# A Nanobody on the TonB C-Terminal Domain: A Case Study in Recognition

The target is a TonB C-terminal domain-containing protein from the Bacteroidota.

Target sequence: MSDGEYMDTTSGNNEQCKEVNTYYYSVGGKYPESSSSLLKEAQIFLEKNSKTYSNNGYITFRFRINCDGKMMKKVQVLQTDENYKTNHFDKMFVNELFSFIKILDKWKIAKTKKDEPYSYITFITFKIKNGKVINIIP

Starting nanobody, with residues numbered sequentially along the chain: QVQLVESGGGLVQAGGSLRLSCAASGSSSIFLVMGWYRQAPGKQRELVAAIYLGGTIDYADSVKGRFTLSRDNAKNTVYLQMNSLKPEDTAVYYCNVYNSKEYWGQGTQVTVSS

Predicted structure:
Amino acid sequence: MSDGEYMDTTSGNNEQCKEVNTYYYSVGGKYPESSSSLLKEAQIFLEKNSKTYSNNGYITFRFRINCDGKMMKKVQVLQTDENYKTNHFDKMFVNELFSFIKILDKWKIAKTKKDEPYSYITFITFKIKNGKVINIIP
Amino acid sequence: QVQLVESGGGLVQAGGSLRLSCAASGSSSIFLVMGWYRQAPGKQRELVAAIYLGGTIDYADSVKGRFTLSRDNAKNTVYLQMNSLKPEDTAVYYCNVYNSKEYWGQGTQVTVSS
């Protein structure tokens, strides 16, 4: 998986759904599992195919949740060291984290005061120490 | 703890310009997202512009081409240059930053007279 965006070859927009440039925290759209529960799930998911890694830092996936609550295909990946400077992790490790993100299916549907659904931007950040996920934000 | 200091609001005639500034103090951390929201009386707070750590900038459609967002990571400061202002830009503008927690400024009034 590249460090850049995935581009949907068909379309970035849902024609039934208003696309709004807003972030999850402005619409109460945090993924509904606690950070500690999600962390345990991620650790279990990664154990099946884990290789030994030693890198420290952060991996953030930034993507849009469609008005039907599903993750859209355009995903940006930001990778940094522990001091938030650009860095790159092993591609297989990043791909495993991305695979975990893709199975999350409880995203909230954002709605206007008129009960009209719309899309929003979210992200999940993994804190990595000695090649292990030690925290998930949010 | 993080404190946000907003400046640059005020009264301006339509077609004019203002530059908003928001400095984050009390933290040496770099923020993943920095930006501005606005809220007009009787309306929902809406995103105006936000800049992500990787340099991606999201603008509301209503401000594209008129507003420019930039950040100075060394100063933990985000700037909003607002040109060609319209009466519909009248609102309280709130600085918003995020790293592992969300922080909001107290808001600065922007009033655009016709």
């Amino acid at each position: 998986m590249s460090d850049g965006e995935y581009m949907d070859t068909t379309s970035g927009n849902n024609e039934q759904c208003k696309e709004v440039n807003t972030y999850y925290y402005s619409v109460g759209g945090k993924y509904p599992e606690s950070s500690s529960s999600l962390l345990k799930e991620a650790q279990i998911f990664l154990e099946k195919n884990s290789k030994t890694y030693s890198n420290n830092g952060y991996i953030t996936f930034r993507f849009r949740i469609n008005c039907d609550g599903k993750m859209m295909k355009k995903v940006q990946v930001l990778q940094t060291d522990e001091n938030y400077k650009t860095n790159h992790f092993d591609k297989m490790f990043v791909n495993e984290l991305f695979s975990f993100i893709k199975i999350l299916d409880k995203w909230k549907i954002a709605k206007t005061k008129k009960d009209e659904p719309y899309s929003y931007i979210t992200f999940i950040t993994f804190k990595i120490k000695n090649g292990k996920v030690i925290n998930i934000i949010p | 703890q993080v404190q946000l200091v907003e400046s640059g609001g005020g009264l301006v005639q339509a077609g004019g310009s203002l530059r908003l500034s928001c400095a984050a103090s009390g933290s040496s951390s770099i923020f993943l997202v920095m930006g501005w929201y606005r809220q007009a009386p009787g309306k929902q707070r809406e995103l105006v512009a936000a800049i992500y750590l990787g340099g991606t900038i999201d603008y509301a459609d209503s401000v594209k081409g008129r507003f420019t967002l930039s950040r100075d990571n060394a100063k933990n400061t985000v700037y909003l240059q607002m040109n060609s202002l319209k009466p519909e830009d009248t609102a309280v503008y709130y600085c918003n930053v995020y790293n592992s927690k969300e922080y909001w400024g107290q808001g600065t009034q922007v009033t655009v007279s016709s």

The verdicts on binding given here rest on scores computed from predicted structures, not on laboratory measurement.

## CDR1, CDR2 and CDR3 at the outset

Trial 1 combined three edits to the starting nanobody, the first reference: isoleucine 30 to leucine in CDR1, and asparagine 96 to alanine and tyrosine 98 to tryptophan in CDR3. The first swapped one greasy side chain for another of equal size, the second removed a polar amide, and the third enlarged an aromatic ring. What the old residues touched is unknown, because the reference could not be placed on the target with confidence. Together the edits were predicted to be harmful, and the reference stayed as it was. The new model was no easier to place, so the contacts do not explain the result, and none of the three edits can be singled out.

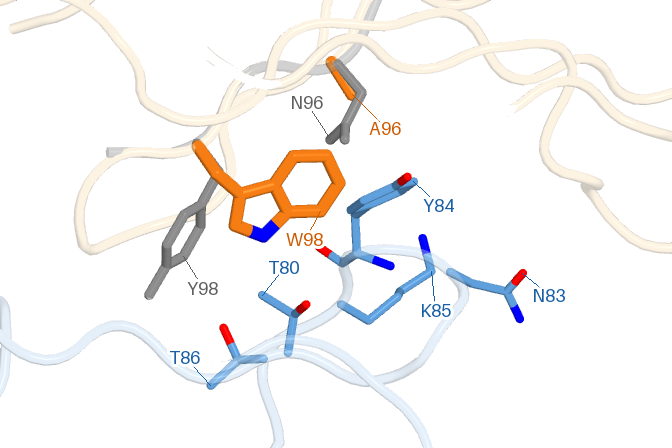
Tyrosine 98 to tryptophan and asparagine 96 to alanine, with the old binder laid onto the new pose: old side chains gray, new ones orange, and target residues, including Asn83, Tyr84 and Lys85, blue. Throughout, dashed lines are the polar contacts of just the one model drawn; only those that persist from model to model count as bonds in the text.

Trial 2 made a single edit in CDR2, aspartate 58 to asparagine. The two side chains are nearly the same size, but asparagine carries no charge. The partners of Asp58 in the reference were still unresolved. The edit was predicted to be harmful and was not kept. With size almost unchanged, the lost negative charge is the likeliest cause, although the uncertain placement left open which target residue had felt it.

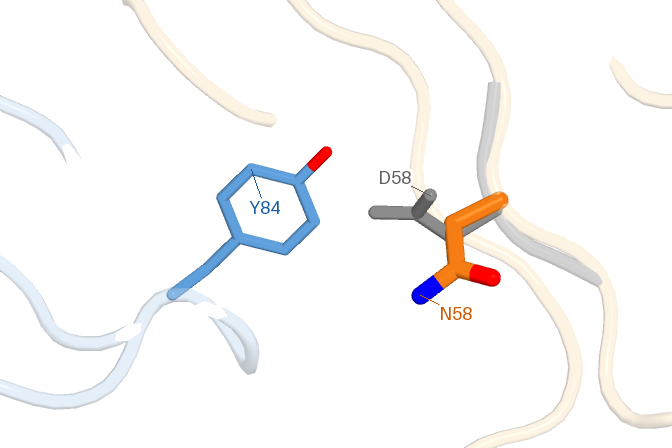
Aspartate 58 to asparagine beside the target's Tyr84, with the old binder laid onto the new pose.

Trial 3 returned to the same reference with leucine 32 to valine in CDR1, aspartate 58 to threonine in CDR2 and tyrosine 98 to proline in CDR3. These edits shortened a greasy side chain, removed a charge, and replaced an aromatic ring with a small, rigid residue. The old contacts were again unknown. The set was predicted to be harmful, and the reference did not change. Threonine, like asparagine, is uncharged, so the loss at position 58 may have contributed, but the other two edits could have done so as well.

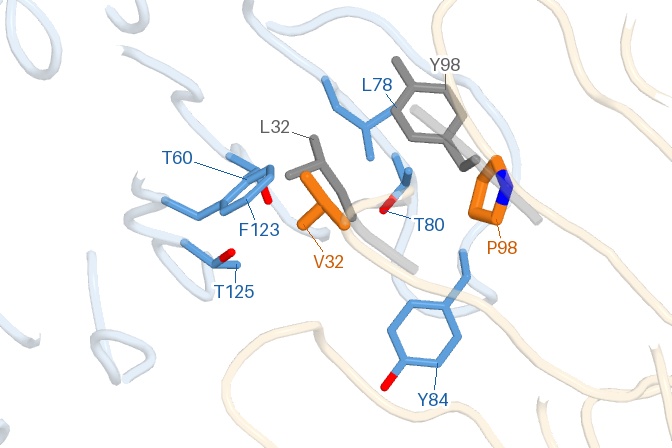
Tyrosine 98 to proline and leucine 32 to valine, with the old binder laid onto the new pose, near the target's Thr60, Leu78, Tyr84 and Phe123.

Trial 4 tried leucine 32 to tryptophan and valine 33 to threonine in CDR1, together with tyrosine 98 to phenylalanine in CDR3. The first added bulk, the second put a hydroxyl where there had been a greasy branch, and the third removed a hydroxyl while keeping the ring. The old residues still had no dependable contacts to report. This combination too was predicted to be harmful and was set aside. Neither model was placed well enough to show why, and the trial does not say which edit was to blame.

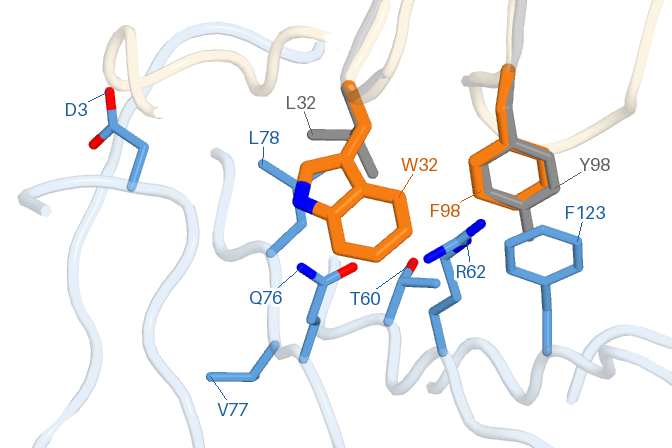
Leucine 32 to tryptophan and tyrosine 98 to phenylalanine, with the old binder laid onto the new pose, near the target's Thr60, Arg62, Leu78 and Phe123.

## CDR2 over the sheet, and the tip of CDR3

Trial 5 changed tyrosine 52 to leucine and threonine 56 to valine in CDR2, and asparagine 99 to tyrosine in CDR3. All three were made on the starting nanobody, whose contacts remained unresolved. The set was predicted to be helpful and became the new reference, now with a confident placement. Leu52 lay against the target's Tyr23, Arg62 and Leu78, Val56 rested on Gln76 and Leu78, and Tyr99 covered Ile137. A plausible reason is that greasier side chains suited this partly greasy surface, though the gain belongs to the three edits jointly.

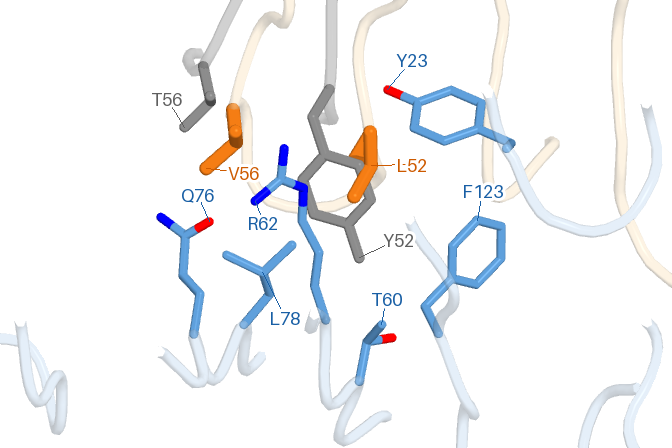
Tyrosine 52 to leucine and threonine 56 to valine near the target's Tyr23, Arg62, Gln76 and Leu78.

Trial 6 put tyrosine back at position 52 and asparagine back at 99, and added glutamate 102 to aspartate in CDR3. In the reference, Leu52 touched Tyr23, Arg62 and Leu78, Tyr99 covered Ile137, and Glu102 lay along Tyr25. The combination was predicted to be harmful, so the reference kept its leucine, tyrosine and glutamate. Confidence in the placement was lost as well. Giving up the greasy contacts at 52 and 99 may be the reason, but the shorter acid at 102 cannot be excluded.

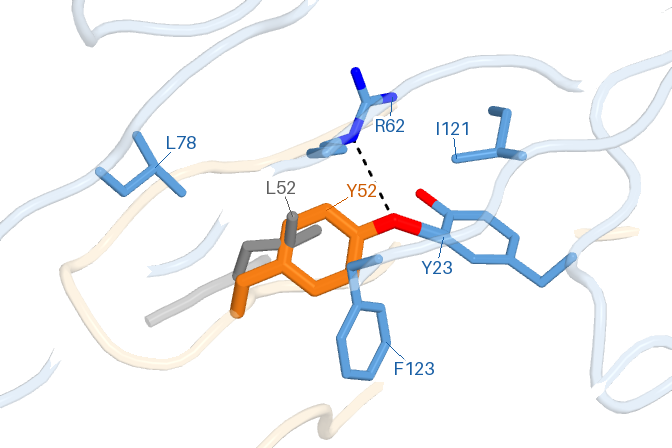
Leucine 52 to tyrosine near the target's Tyr23, Arg62, Leu78 and Phe123.

## CDR3 beside Tyr24 and Tyr25

Trial 7 tested tyrosine 98 to phenylalanine by itself. The old tyrosine hydrogen-bonded to the target's Tyr24 and lay against Tyr24, Tyr25 and Phe123. The edit removed only its hydroxyl. It was predicted to be helpful, and phenylalanine was carried forward. Phe98 kept its contact with Tyr24 and Tyr25 but lost the hydrogen bond and the touch on Phe123. The hydroxyl may have cost more to bury among aromatic neighbors than its hydrogen bond returned.

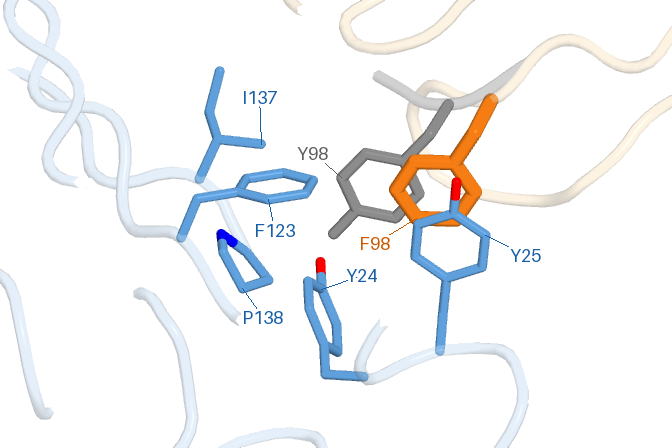
Tyrosine 98 to phenylalanine near the target's Tyr24, Tyr25, Phe123 and Ile137.

## The Tyr84 edge and the end of CDR3

Trial 8 joined isoleucine 30 to leucine in CDR1 with glycine 55 to aspartate and tyrosine 59 to tryptophan in CDR2. Ile30 had rested on the target's Tyr84, Gly55 had made no lasting contact, and the backbone of residue 59 had hydrogen-bonded to Asn21. The set was predicted to be helpful and became the reference. Leu30 now covered Asn83 and Tyr84, and its backbone hydrogen-bonded to Tyr84. Asp55 only brushed Lys85, while Trp59 grazed Asn21 without the earlier hydrogen bond. Nearby, Leu32 reached Tyr84, Leu53 reached Leu78, and the backbone of Gly54 bonded to that of Tyr84, although Leu52 let go of Tyr23. The fuller greasy cover around Tyr84 is a likely contributor, but the trial does not separate the three edits.

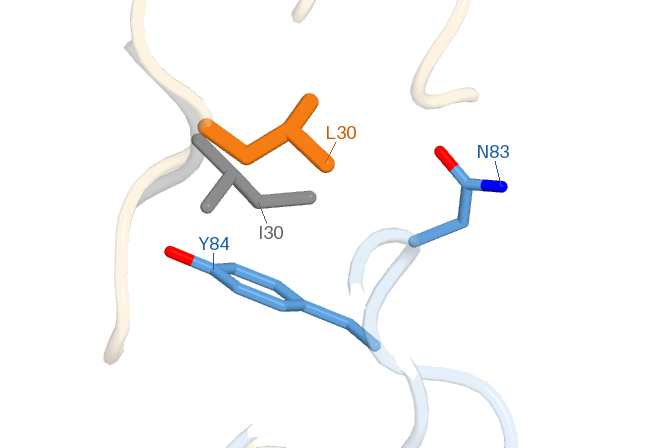
Isoleucine 30 to leucine beside the target's Asn83 and Tyr84.

Trial 9 made one edit in CDR3, serine 100 to aspartate, exchanging a small polar side chain for a charged one. The serine had only skimmed the target's Ile137. The edit was predicted to be helpful and was kept. Yet Asp100 made no lasting contact with the target, so the contacts do not explain the gain.

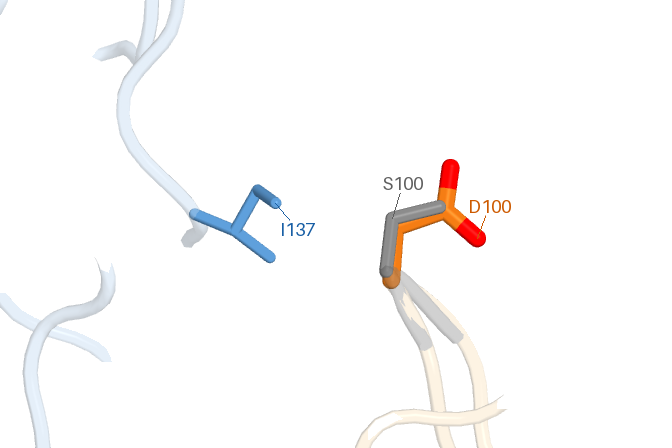
Serine 100 to aspartate near the target's Ile137.

Trial 10 changed tyrosine 99 to threonine, again alone. The tyrosine ring had covered Ile137, and threonine is much smaller and has no ring. The edit was predicted to be severely harmful, and tyrosine stayed in the reference. Thr99 merely grazed Ile137. Although Asn96 gained a hydrogen bond to Tyr25, Leu53 lost Leu78, the Gly54 backbone lost its bond to Tyr84, and Asn73 lost one to the backbone of Asn83. The missing aromatic bulk probably loosened more of the interface than its own patch.

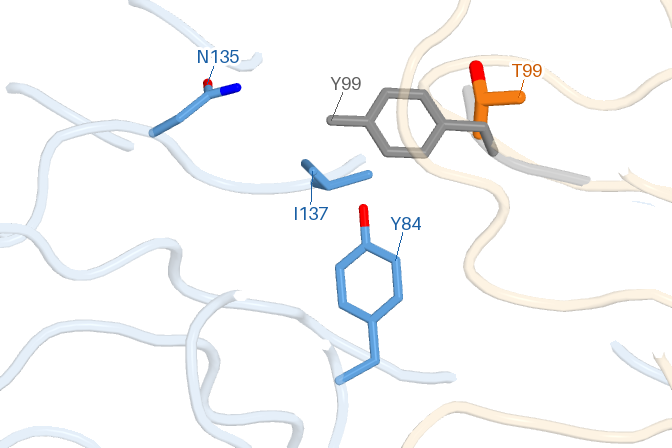
Tyrosine 99 to threonine near the target's Tyr84, Asn135 and Ile137.

## CDR2 across Arg62, Gln76 and Leu78

Trial 11 combined glycine 54 to asparagine and valine 56 to glutamate in CDR2 with tyrosine 99 to phenylalanine in CDR3. Gly54 had bonded through its backbone to that of Tyr84, Val56 had rested on Leu78, and Tyr99 had covered Ile137. The set was predicted to be helpful and became the reference. The nanobody shifted on the target: Asn54 now lay on Leu78, Glu56 hydrogen-bonded to Tyr6 and Gln76, and Phe99 moved to Tyr84. Leu32 exchanged Tyr84 for Thr60 and Phe123, Val33 met Tyr23, and Leu30 gave up Asn83 and its backbone hydrogen bond. Glutamate probably suited its polar neighbors better than valine could, but the shift and the companion edits leave its share unknown.

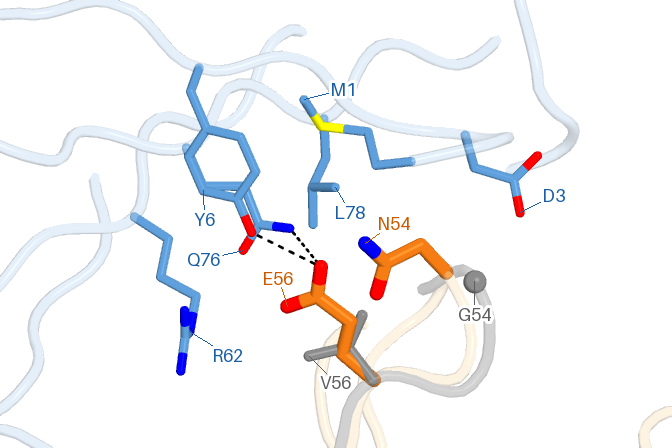
Valine 56 to glutamate and glycine 54 to asparagine, with the old binder laid onto the new pose, near the target's Tyr6, Arg62, Gln76 and Leu78.

Trial 12 changed aspartate 58 to glutamine and tryptophan 59 to serine in CDR2, and phenylalanine 99 to threonine in CDR3. Asp58 had formed a salt bridge with Arg62 and a hydrogen bond to Tyr23, the backbone of Trp59 had bonded to Asn21, and Phe99 had rested on Tyr84. Together the edits were predicted to be severely harmful, and none was kept. The new model had no dependable placement. Glutamine is neutral and cannot form the salt bridge to Arg62, which fits the loss, as does the missing ring at 99; their shares cannot be divided.

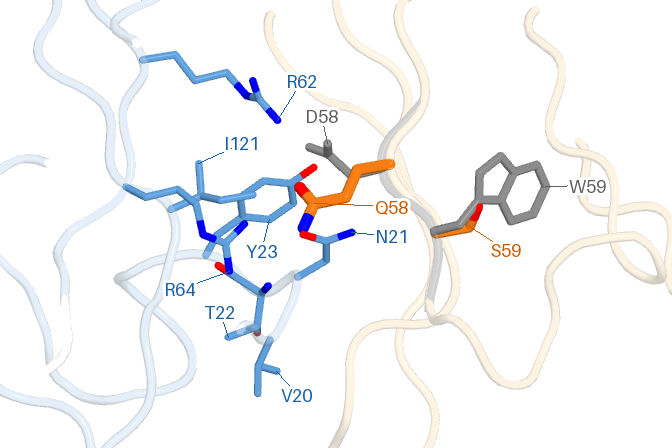
Aspartate 58 to glutamine and tryptophan 59 to serine, with the variant laid onto the earlier design's pose, near the target's Asn21, Tyr23 and Arg62.

Trial 13 replaced leucine 52 with glutamine, a side chain of similar size but polar. The leucine had lain against Arg62. The edit was predicted to be harmful, and leucine remained. Gln52 stayed against Arg62 and even gained a hydrogen bond to it. Ser29 also settled on Tyr84, but Leu30 and Leu53 lost Tyr84, and Leu32 lost Phe123. The added hydrogen bond apparently did not repay the loss of greasy character and contact.

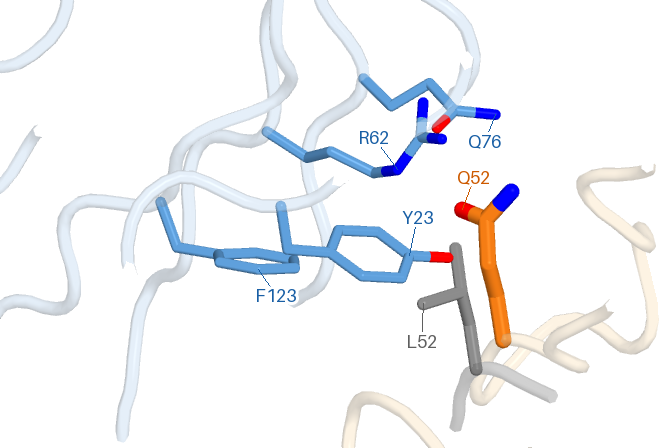
Leucine 52 to glutamine near the target's Tyr23, Arg62, Gln76 and Phe123.

Trial 14 brought together serine 29 to leucine in CDR1 with leucine 52 to glutamate and asparagine 54 to isoleucine in CDR2. Ser29 had only brushed Tyr84, Leu52 had lain on Arg62, and Asn54 had rested on Leu78. The set was predicted to be severely harmful, and the reference was unchanged. Confident placement disappeared. Glutamate could in principle attract Arg62, so opposite charge alone evidently did not rescue the combination; losing the greasy leucine may have mattered, but the other edits obscure its part.

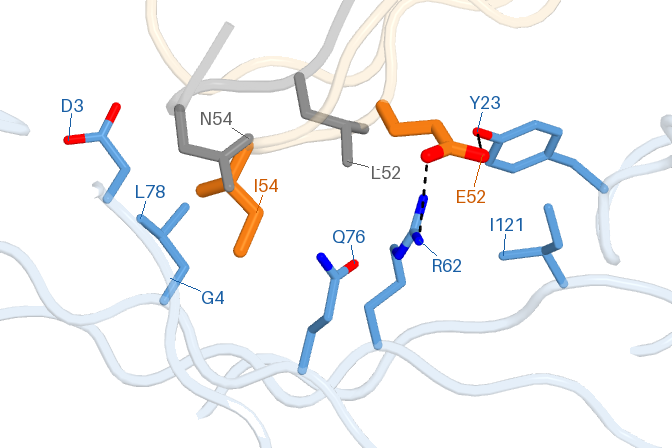
Asparagine 54 to isoleucine and leucine 52 to glutamate near the target's Tyr23, Arg62, Gln76 and Leu78.

## CDR1 beside Tyr84

Trial 15 changed serine 29 to aspartate, adding a negative charge where the serine had barely met Tyr84. The edit was predicted to be harmless, with no real change either way, and serine was retained. Asp29 made no lasting contact, which suggests that this side chain carries little of the interface.

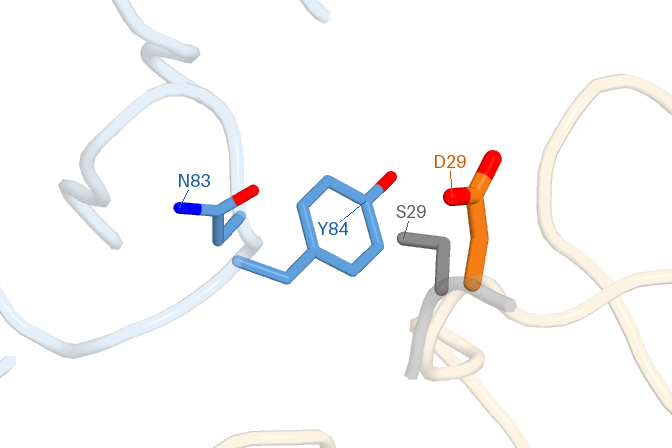
Serine 29 to aspartate near the target's Asn83 and Tyr84.

## The complete interface

The overall best was the design formed in trial 11, predicted to be a far better binder than the starting nanobody.

Final nanobody: QVQLVESGGGLVQAGGSLRLSCAASGSSSLFLVMGWYRQAPGKQRELVAAILLNDEIDWADSVKGRFTLSRDNAKNTVYLQMNSLKPEDTAVYYCNVFFDKEYWGQGTQVTVSS

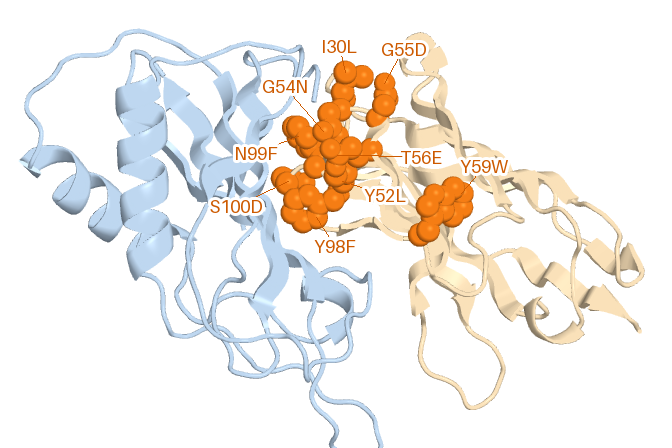
The whole final complex, with the target pale blue, the binder pale orange, and the side chains that differ from the start shown as orange spheres.

## What this target wants from a binder

The predictions favor a greasy and aromatic core with a few well-placed polar groups. At binder position 52, leucine against the target's Arg62 is the best-supported choice: glutamine was worse on its own, and tyrosine and glutamate appeared only in losing combinations once leucine was in place. Leucines at 30, 32 and 53 complement it around Tyr84, Thr60 and Phe123, though their individual value is less certain.

In CDR3, position 98 favors phenylalanine over tyrosine beside Tyr24 and Tyr25. Position 99 needs an aromatic ring, since threonine alone was severely harmful; whether phenylalanine beats tyrosine there was never isolated. Aspartate at 100 helped for reasons the contacts do not show.

Position 58 calls for aspartate, which pairs with Arg62 and Tyr23 in the final model. Every neutral replacement lost, including asparagine on its own. Glutamate at 56, facing Tyr6 and Gln76, and asparagine at 54, on Leu78, look favorable but were gained together. Position 29 tolerated aspartate.

The predictions advise against removing the charge at 58, placing polar groups at 52, or shrinking the ring at 99. They also caution against judging an edit by its hydrogen bonds alone: phenylalanine 98 gave one up and gained, while glutamine 52 won one and lost.